Q: A loop proline on a Bacteroidota DUF1573 domain-containing protein sits against this nanobody's CDR2. What surrounds it?

Target: MKKFIITAFIAVSGMIAQAQTTPEVENKKQADIAFDKETHDFGAIPQNIPATYTFTFKNSGKEPLIVTNAVASCGCTTPEWTKEPIMPGKKGFIKATYNAASLGVFNKAVTVMSNGKKGTLTLYIKGDVKAPGEIQPGSKTVN

Starting nanobody: QVQLQESGGGLVQAGGSLRLSCAASGNISRFLLIGWYRQAPGKEREFVAAITRSGFTAYADSVKGRFTISRDNAKNTVYLQMNSLKPEDTAVYYCASDLGTYWGQGTQVTVSS

Predicted structure:
């Protein structure tokens, strides 16, 4: 006679939920753009000689910083900028060149767009364009 | 909505190589930046590498010289070539567009000694 021992199988339905760790979609680490200065005054400059200033900035954030665009308020100003992503603590630039074609006082904006916390930021270049041959008030037409 | 799908992860011995792929459901040229982050158990997510729409690249210092990011716009795919792998590279690798606007599901990379 074979005795069958029926062992009650206790099904422990411990579902260990493997929580897949998903990256936090909220960006608590951000890039941030910090300029040394945001306005440059060229002072008096000669007409038709382009004037250039380089604004330097640091990525003061914790993520790579990208300047997505830099747009001048007029076609008289040409921006150039660092195209590479700027790693935390590293520096980049926005270069602004004013063509100086129009005489007189100017104040021109360069709008900088980035993935930084500030998003959009405005730089200014200003000065006073003078006629190239003008040395003295009331110049003489002799000789 | 954009979906990102990683592939190419696995187990590899130290000194070995892997190539990760990130396939996008849409045109990757619309992203300003696409790249890779990684997260080891119990650690915060860290940036690994990224490539801009124009082809400029950036790397974390810990991977510079060993990892190379590239893109193939025709295939809507970004690649991470990982050479000279170390046990410290063990992590889940995530593809991300625009620094985390969209995330992939992740692919496990395990580097054994």
């Amino acid at each position: 006679m074979k005795k069958f021992i029926i062992t009650a199988f206790i099904a422990v339905s411990g579902m260990i939920a493997q929580a897949q760790t998903t990256p936090e979609v909220e960006n608590k680490k951000q890039a941030d753009i910090a300029f040394d200065k945001e306005t440059h005054d060229f002072g008096a400059i000669p007409q038709n000689i382009p004037a250039t200033y380089t604004f330097t900035f640091k990525n003061s954030g914790k993520e790579p910083l990208i300047v997505t665009n830099a747009v001048a308020s007029c076609g008289c100003t040409t921006p150039e900028w660092t195209k590479e992503p700027i790693m935390p603590g590293k520096k980049g630039f926005i270069k602004a060149t004013y063509n100086a074609a129009s005489l007189g006082v100017f104040n021109k904006a360069v709008t900088v767009m980035s993935n930084g916390k500030k998003g959009t930021l405005t730089l200014y270049i200003k000065g006073d364009v003078k006629a190239p041959g003008e040395i003295q008030p009331g110049s003489k037409t002799v000789n | 909505q954009v979906q990102l799908q990683e592939s190419g992860g696995g187990l590899v011995q130290a000194g070995g190589s892997l190539r990760l792929s990130c396939a996008a459901s849409g045109n990757i040229s619309r992203f300003l930046l696409i790249g890779w982050y990684r997260q080891a158990p119990g650690k915060e997510r860290e940036f690994v590498a990224a490539i801009t729409r124009s082809g400029f690249t950036a790397y974390a210092d810990s991977v510079k010289g060993r990892f190379t990011i590239s893109r193939d716009n025709a295939k809507n795919t970004v690649y991470l070539q990982m050479n000279s792998l170390k046990p410290e590279d063990t992590a889940v690798y995530y593809c991300a567009s625009d620094l985390g606007t969209y995330w992939g599901q992740g692919t496990q990379v395990t580097v054994s000694s």

A: Everything here, structures and binding outcomes alike, is computed rather than measured. Numbering is sequential along each chain, not by an antibody scheme. That proline, target P85, meets binder T52 and A58, while binder F56 lies against target K83 and E84. Binder L32 and L33 cover target I66, and binder F47 and L99 meet target P64.

Q: If L32H/L33M in CDR1 is the only difference from the start, does binding remain the same?

A: No, it is predicted to increase. H32 keeps target T68 but leaves I66, while M33 holds target I66 and adds P85. Binder R45 also picks up target V25. Methionine's reach may help, though the trial doesn't separate the mutations. Both enter the baseline, the best design so far.

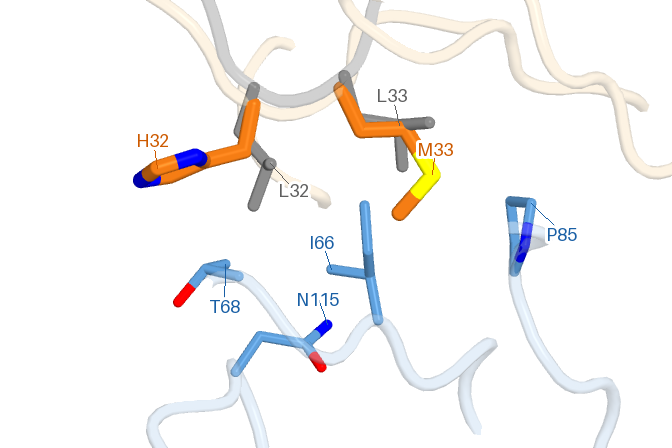
L32H/L33M near target I66, T68 and P85, with old side chains gray, new ones orange and target residues blue. Only one of the repeated predictions is pictured each time, with dashes for its possible hydrogen bonds; only those that persist from model to model count as bonds in the text.

Q: What's the likely effect of A58S in CDR2?

A: Likely a large loss in binding. Alanine rests on target P85, and with serine no reliable complex emerges. A hydroxyl may suit that snug, nonpolar spot poorly.

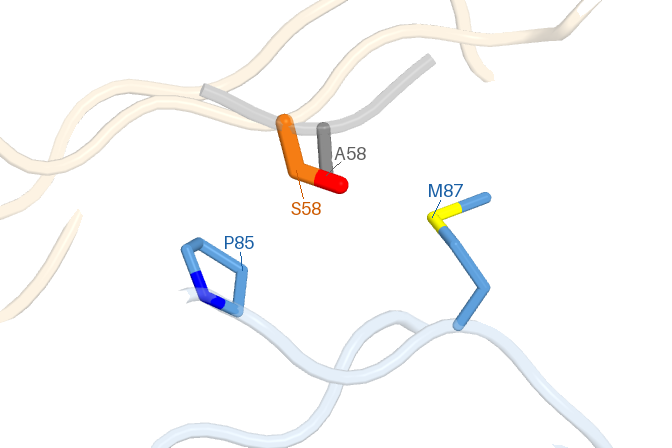
A58S near target P85 and M87.

Q: Is D98E/L99F in CDR3 tolerated without loss of affinity?

A: Yes, and predicted affinity even improves, so both join the baseline. The binder shifts, position 99 trades target P64 for I66 and N115, and binder R45 leaves target V25. Neither acid at 98 makes a lasting contact, so the larger ring may be responsible, but it isn't tested alone.

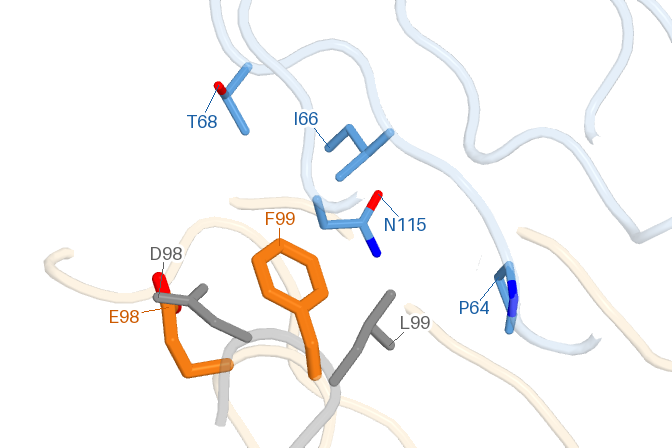
D98E/L99F near target P64, I66 and N115.

Q: True or false: T52I/F56H in CDR2 boosts affinity.

A: False; predicted affinity goes down. I52 keeps target P85 and adds I66, but H56 holds only target E84, losing K83. The binder moves, and its M33 leaves target P85. Those losses may outweigh the gain.

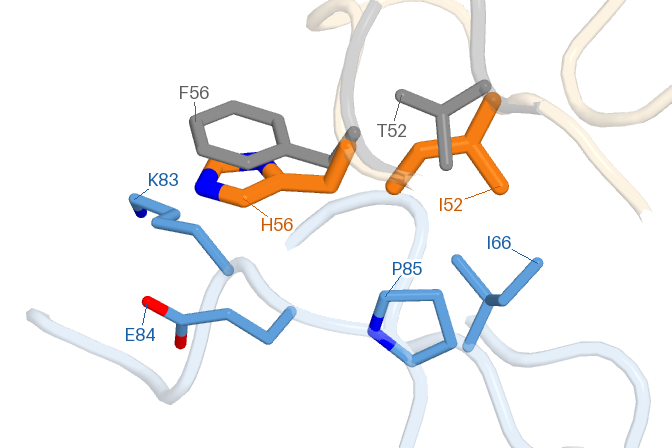
T52I/F56H near target I66, K83, E84 and P85, with the old binder overlaid on the new pose.

Q: Would F56G/F99L outcompete the baseline?

A: No, it is predicted to lose badly, with no dependable placement. Both rings go, one from target K83 and E84, the other from target I66 and N115, plausibly removing too much packing.

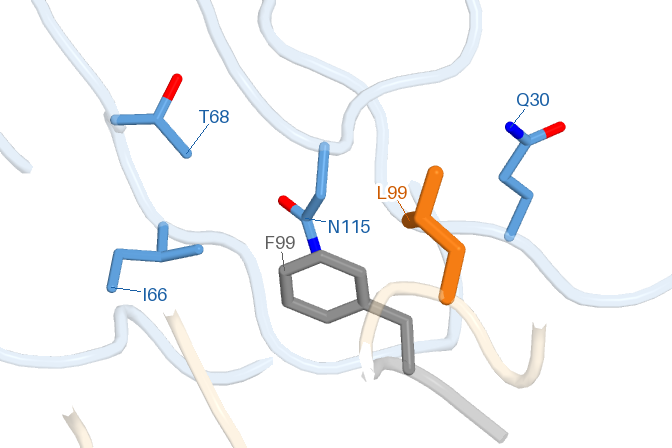
F99L near target I66, T68 and N115.

Q: With T52P/Y59H in CDR2, does the binder become less sticky?

A: Yes, far less in the prediction, and its position becomes uncertain. T52 rests on target P85, whereas Y59 only grazes target M87. Proline may distort the binder's backbone, though either mutation could be responsible.

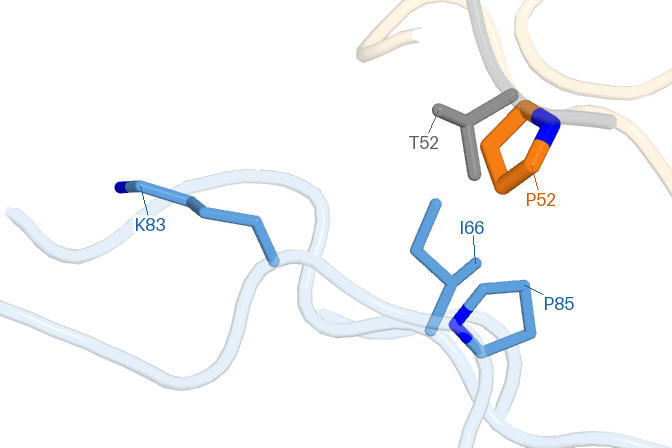
T52P near target I66, K83 and P85, overlaid on the earlier pose.

Q: If H32L/F99L is the only difference from the baseline, does binding stay the same?

A: No, it is predicted to decrease sharply. L32 still meets target T68, but the binder shifts, and L99 merely brushes target P64 and N115 where F99 lies against I66 and N115. Lost ring packing may contribute.

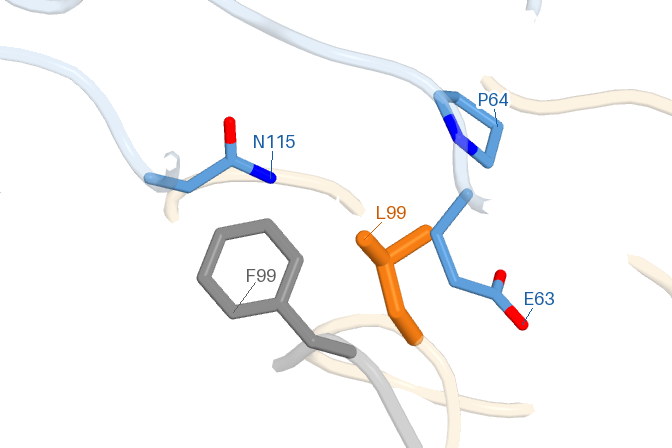
F99L near target E63, P64 and N115, with the old binder overlaid on the new pose.

Q: What's the likely effect of A58W?

A: Likely a large loss, with no convincing complex. Tryptophan probably cannot fit where alanine meets target P85. Together with serine's result, this suggests little room for anything beyond a methyl group.

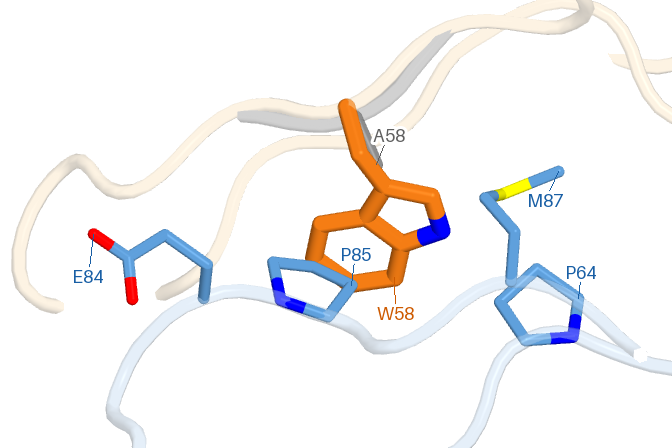
A58W near target P64, P85 and M87, overlaid on the earlier pose.

Q: Is T52Y/F56K tolerated?

A: No, much predicted affinity is lost, and no clear binding mode remains. Tyrosine may crowd target P85, while lysine removes the ring from target K83 and E84 and brings like charge near K83.

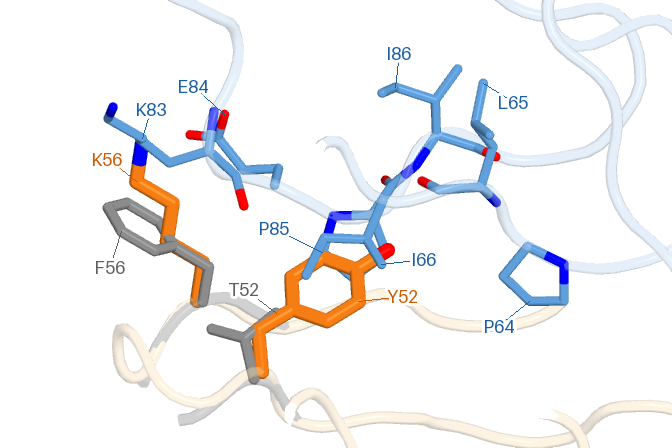
T52Y/F56K near target I66, K83, E84 and P85, overlaid on the earlier pose.

Q: True or false: M33I boosts affinity.

A: False; predicted affinity falls steeply. Methionine sits against target P85, which isoleucine hardly reaches as the binder shifts. A long, unbranched chain seems to span that gap better.

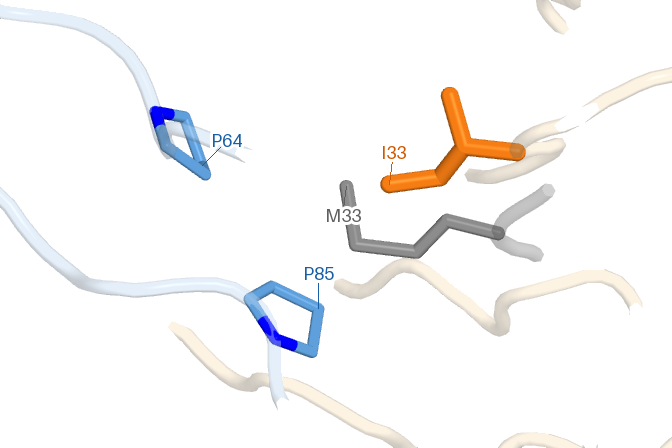
M33I near target P64 and P85.

Q: Would H32L/T57V outcompete the baseline?

A: No, it is expected to lose by a wide margin and has no reliable placement. H32 meets target T68, while T57 in CDR2 only skims target P85. Both mutations remove polar groups, but the contacts don't explain the loss.

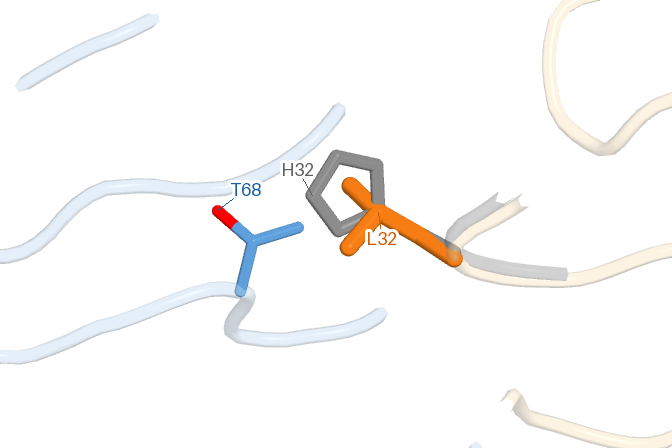
H32L near target T68, overlaid on the earlier pose.

Q: Does H32S/F56D make the binder less sticky?

A: Yes, much less as modelled, with no trustworthy complex. Serine may fall short of target T68, and aspartate replaces the ring on target K83 and E84 with a charge that E84 could repel.

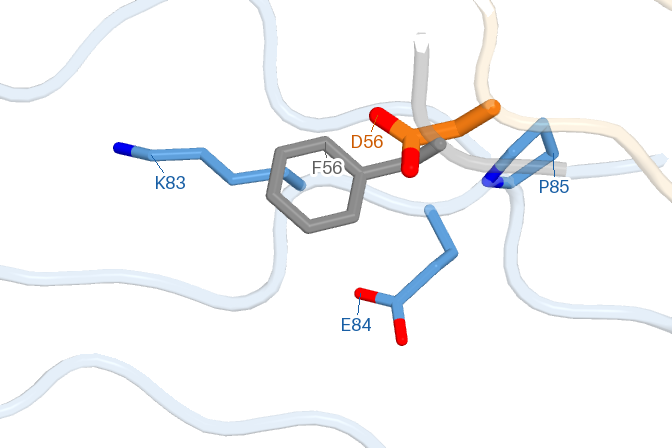
F56D near target K83, E84 and P85.

Q: If G100R in CDR3 is the only change, does binding remain the same?

A: No, it is predicted to increase greatly, and R100 joins the baseline. Glycine has no stable contact, whereas arginine forms a salt bridge with target E63 and a hydrogen bond to target N27, probably driving the gain. As the binder resettles, its E98 meets target I66 and N115, with a backbone hydrogen bond to the latter. Binder Y37 loses its hydrogen bond to target E63, and binder F99 leaves target I66.

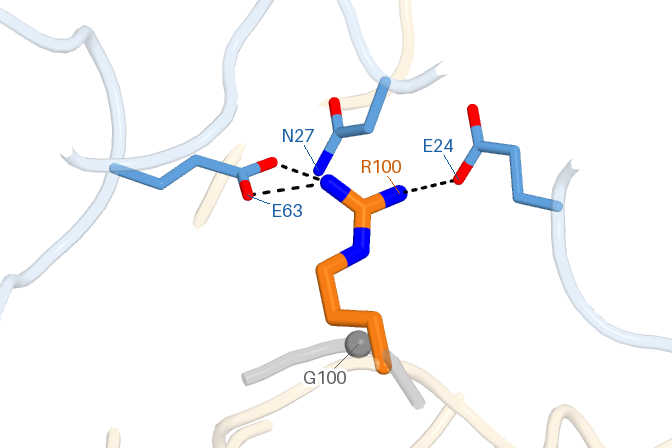
G100R near target E24, N27 and E63, with the old binder overlaid on the new pose.

Q: What's the likely effect of E98D/Y102L in CDR3?

A: Likely a large loss. The binder shifts, and D98 lacks glutamate's contacts with target I66 and N115, hydrogen bond included. Neither residue at 102 steadily engages the target. Aspartate may be too short, though Y102L could act indirectly.

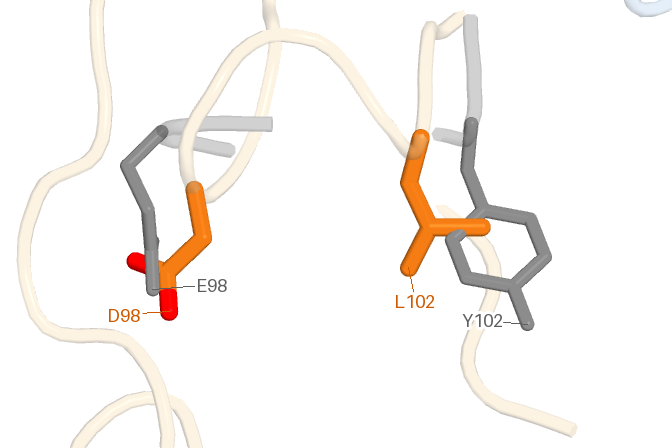
E98D/Y102L, with the old binder overlaid on the new pose and no target residue close enough to draw.

Q: Is F56I/R100G tolerated without loss of affinity?

A: No, predicted affinity drops heavily. I56 retains target K83 and E84, but G100 gives up target N27 and E63. Binder R45 pairs with that glutamate in the shifted complex, apparently without making up the difference.

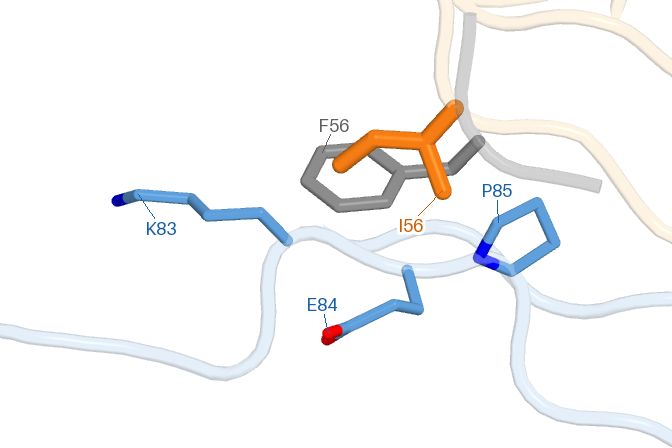
F56I near target K83, E84 and P85.

Q: True or false: H32I boosts affinity.

A: False; predicted affinity goes far down. Isoleucine still meets target T68, while binder E98 leaves target I66 and binder Y37 regains its hydrogen bond to target E63. These changes hardly explain so large a drop; histidine's flat, polar ring may matter.

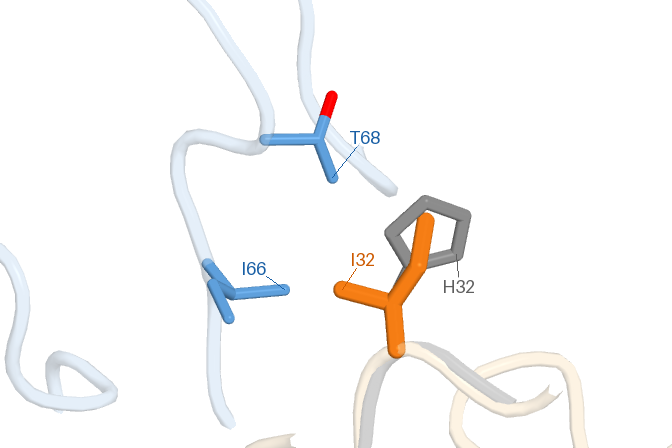
H32I near target I66 and T68, with the old binder overlaid on the new pose.

Q: Would F56G/R100G outcompete the baseline?

A: No, it is predicted to trail far behind, with no settled binding mode. It removes both the ring on target K83 and E84 and the polar links to target N27 and E63, plausibly loosening separate anchors at once.

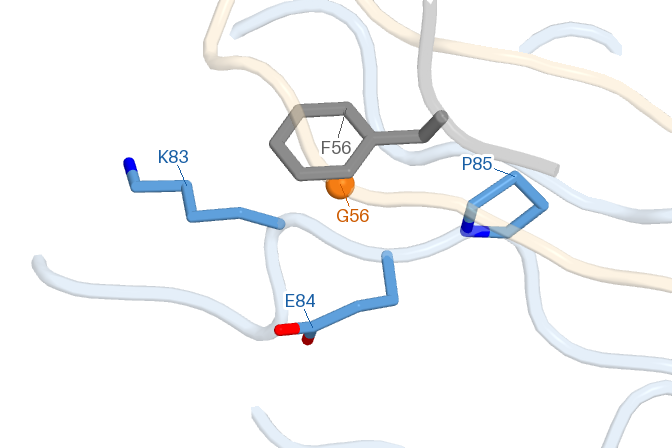
F56G near target K83, E84 and P85.

Q: Which design comes out best overall?

A: The one carrying L32H/L33M/D98E/L99F/G100R. It is predicted to bind far better than the start, with a confidently modelled interface.

Its sequence: QVQLQESGGGLVQAGGSLRLSCAASGNISRFHMIGWYRQAPGKEREFVAAITRSGFTAYADSVKGRFTISRDNAKNTVYLQMNSLKPEDTAVYYCASEFRTYWGQGTQVTVSS

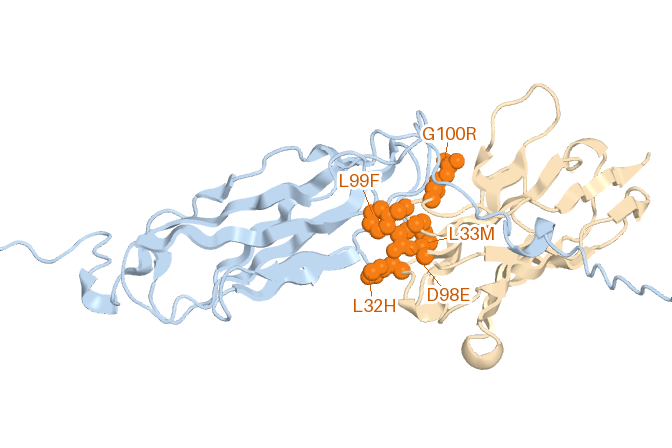
The final complex, with the target pale blue, the binder pale orange and side chains that differ from the start as orange spheres.

Q: What does this target want from a binder?

A: The predictions favor close packing on the target loops bearing I66 and P85, supported by charge pairing. On the binder, the clearest single gain is a long, positive arginine at 100, reaching target E63 and N27. Single mutations also support histidine at 32 against the target's strand residue T68, and flexible methionine at 33 and tiny alanine at 58 against target P85.

Paired mutations suggest, less firmly, keeping the binder's compact T52 by target I66 and P85, aromatic F56 along target K83 and E84, long E98 at target I66 and N115, and aromatic F99 on target S114 and N115. The framework contacts are untested: binder E44 and R45 hold target K29, and binder F47 covers target P64 and M87.

The predictions disfavor a hydroxyl or bulk at binder position 58, isoleucine at 32 or 33, and combinations that remove the phenyl rings at 56 or 99, shorten E98 or give up R100.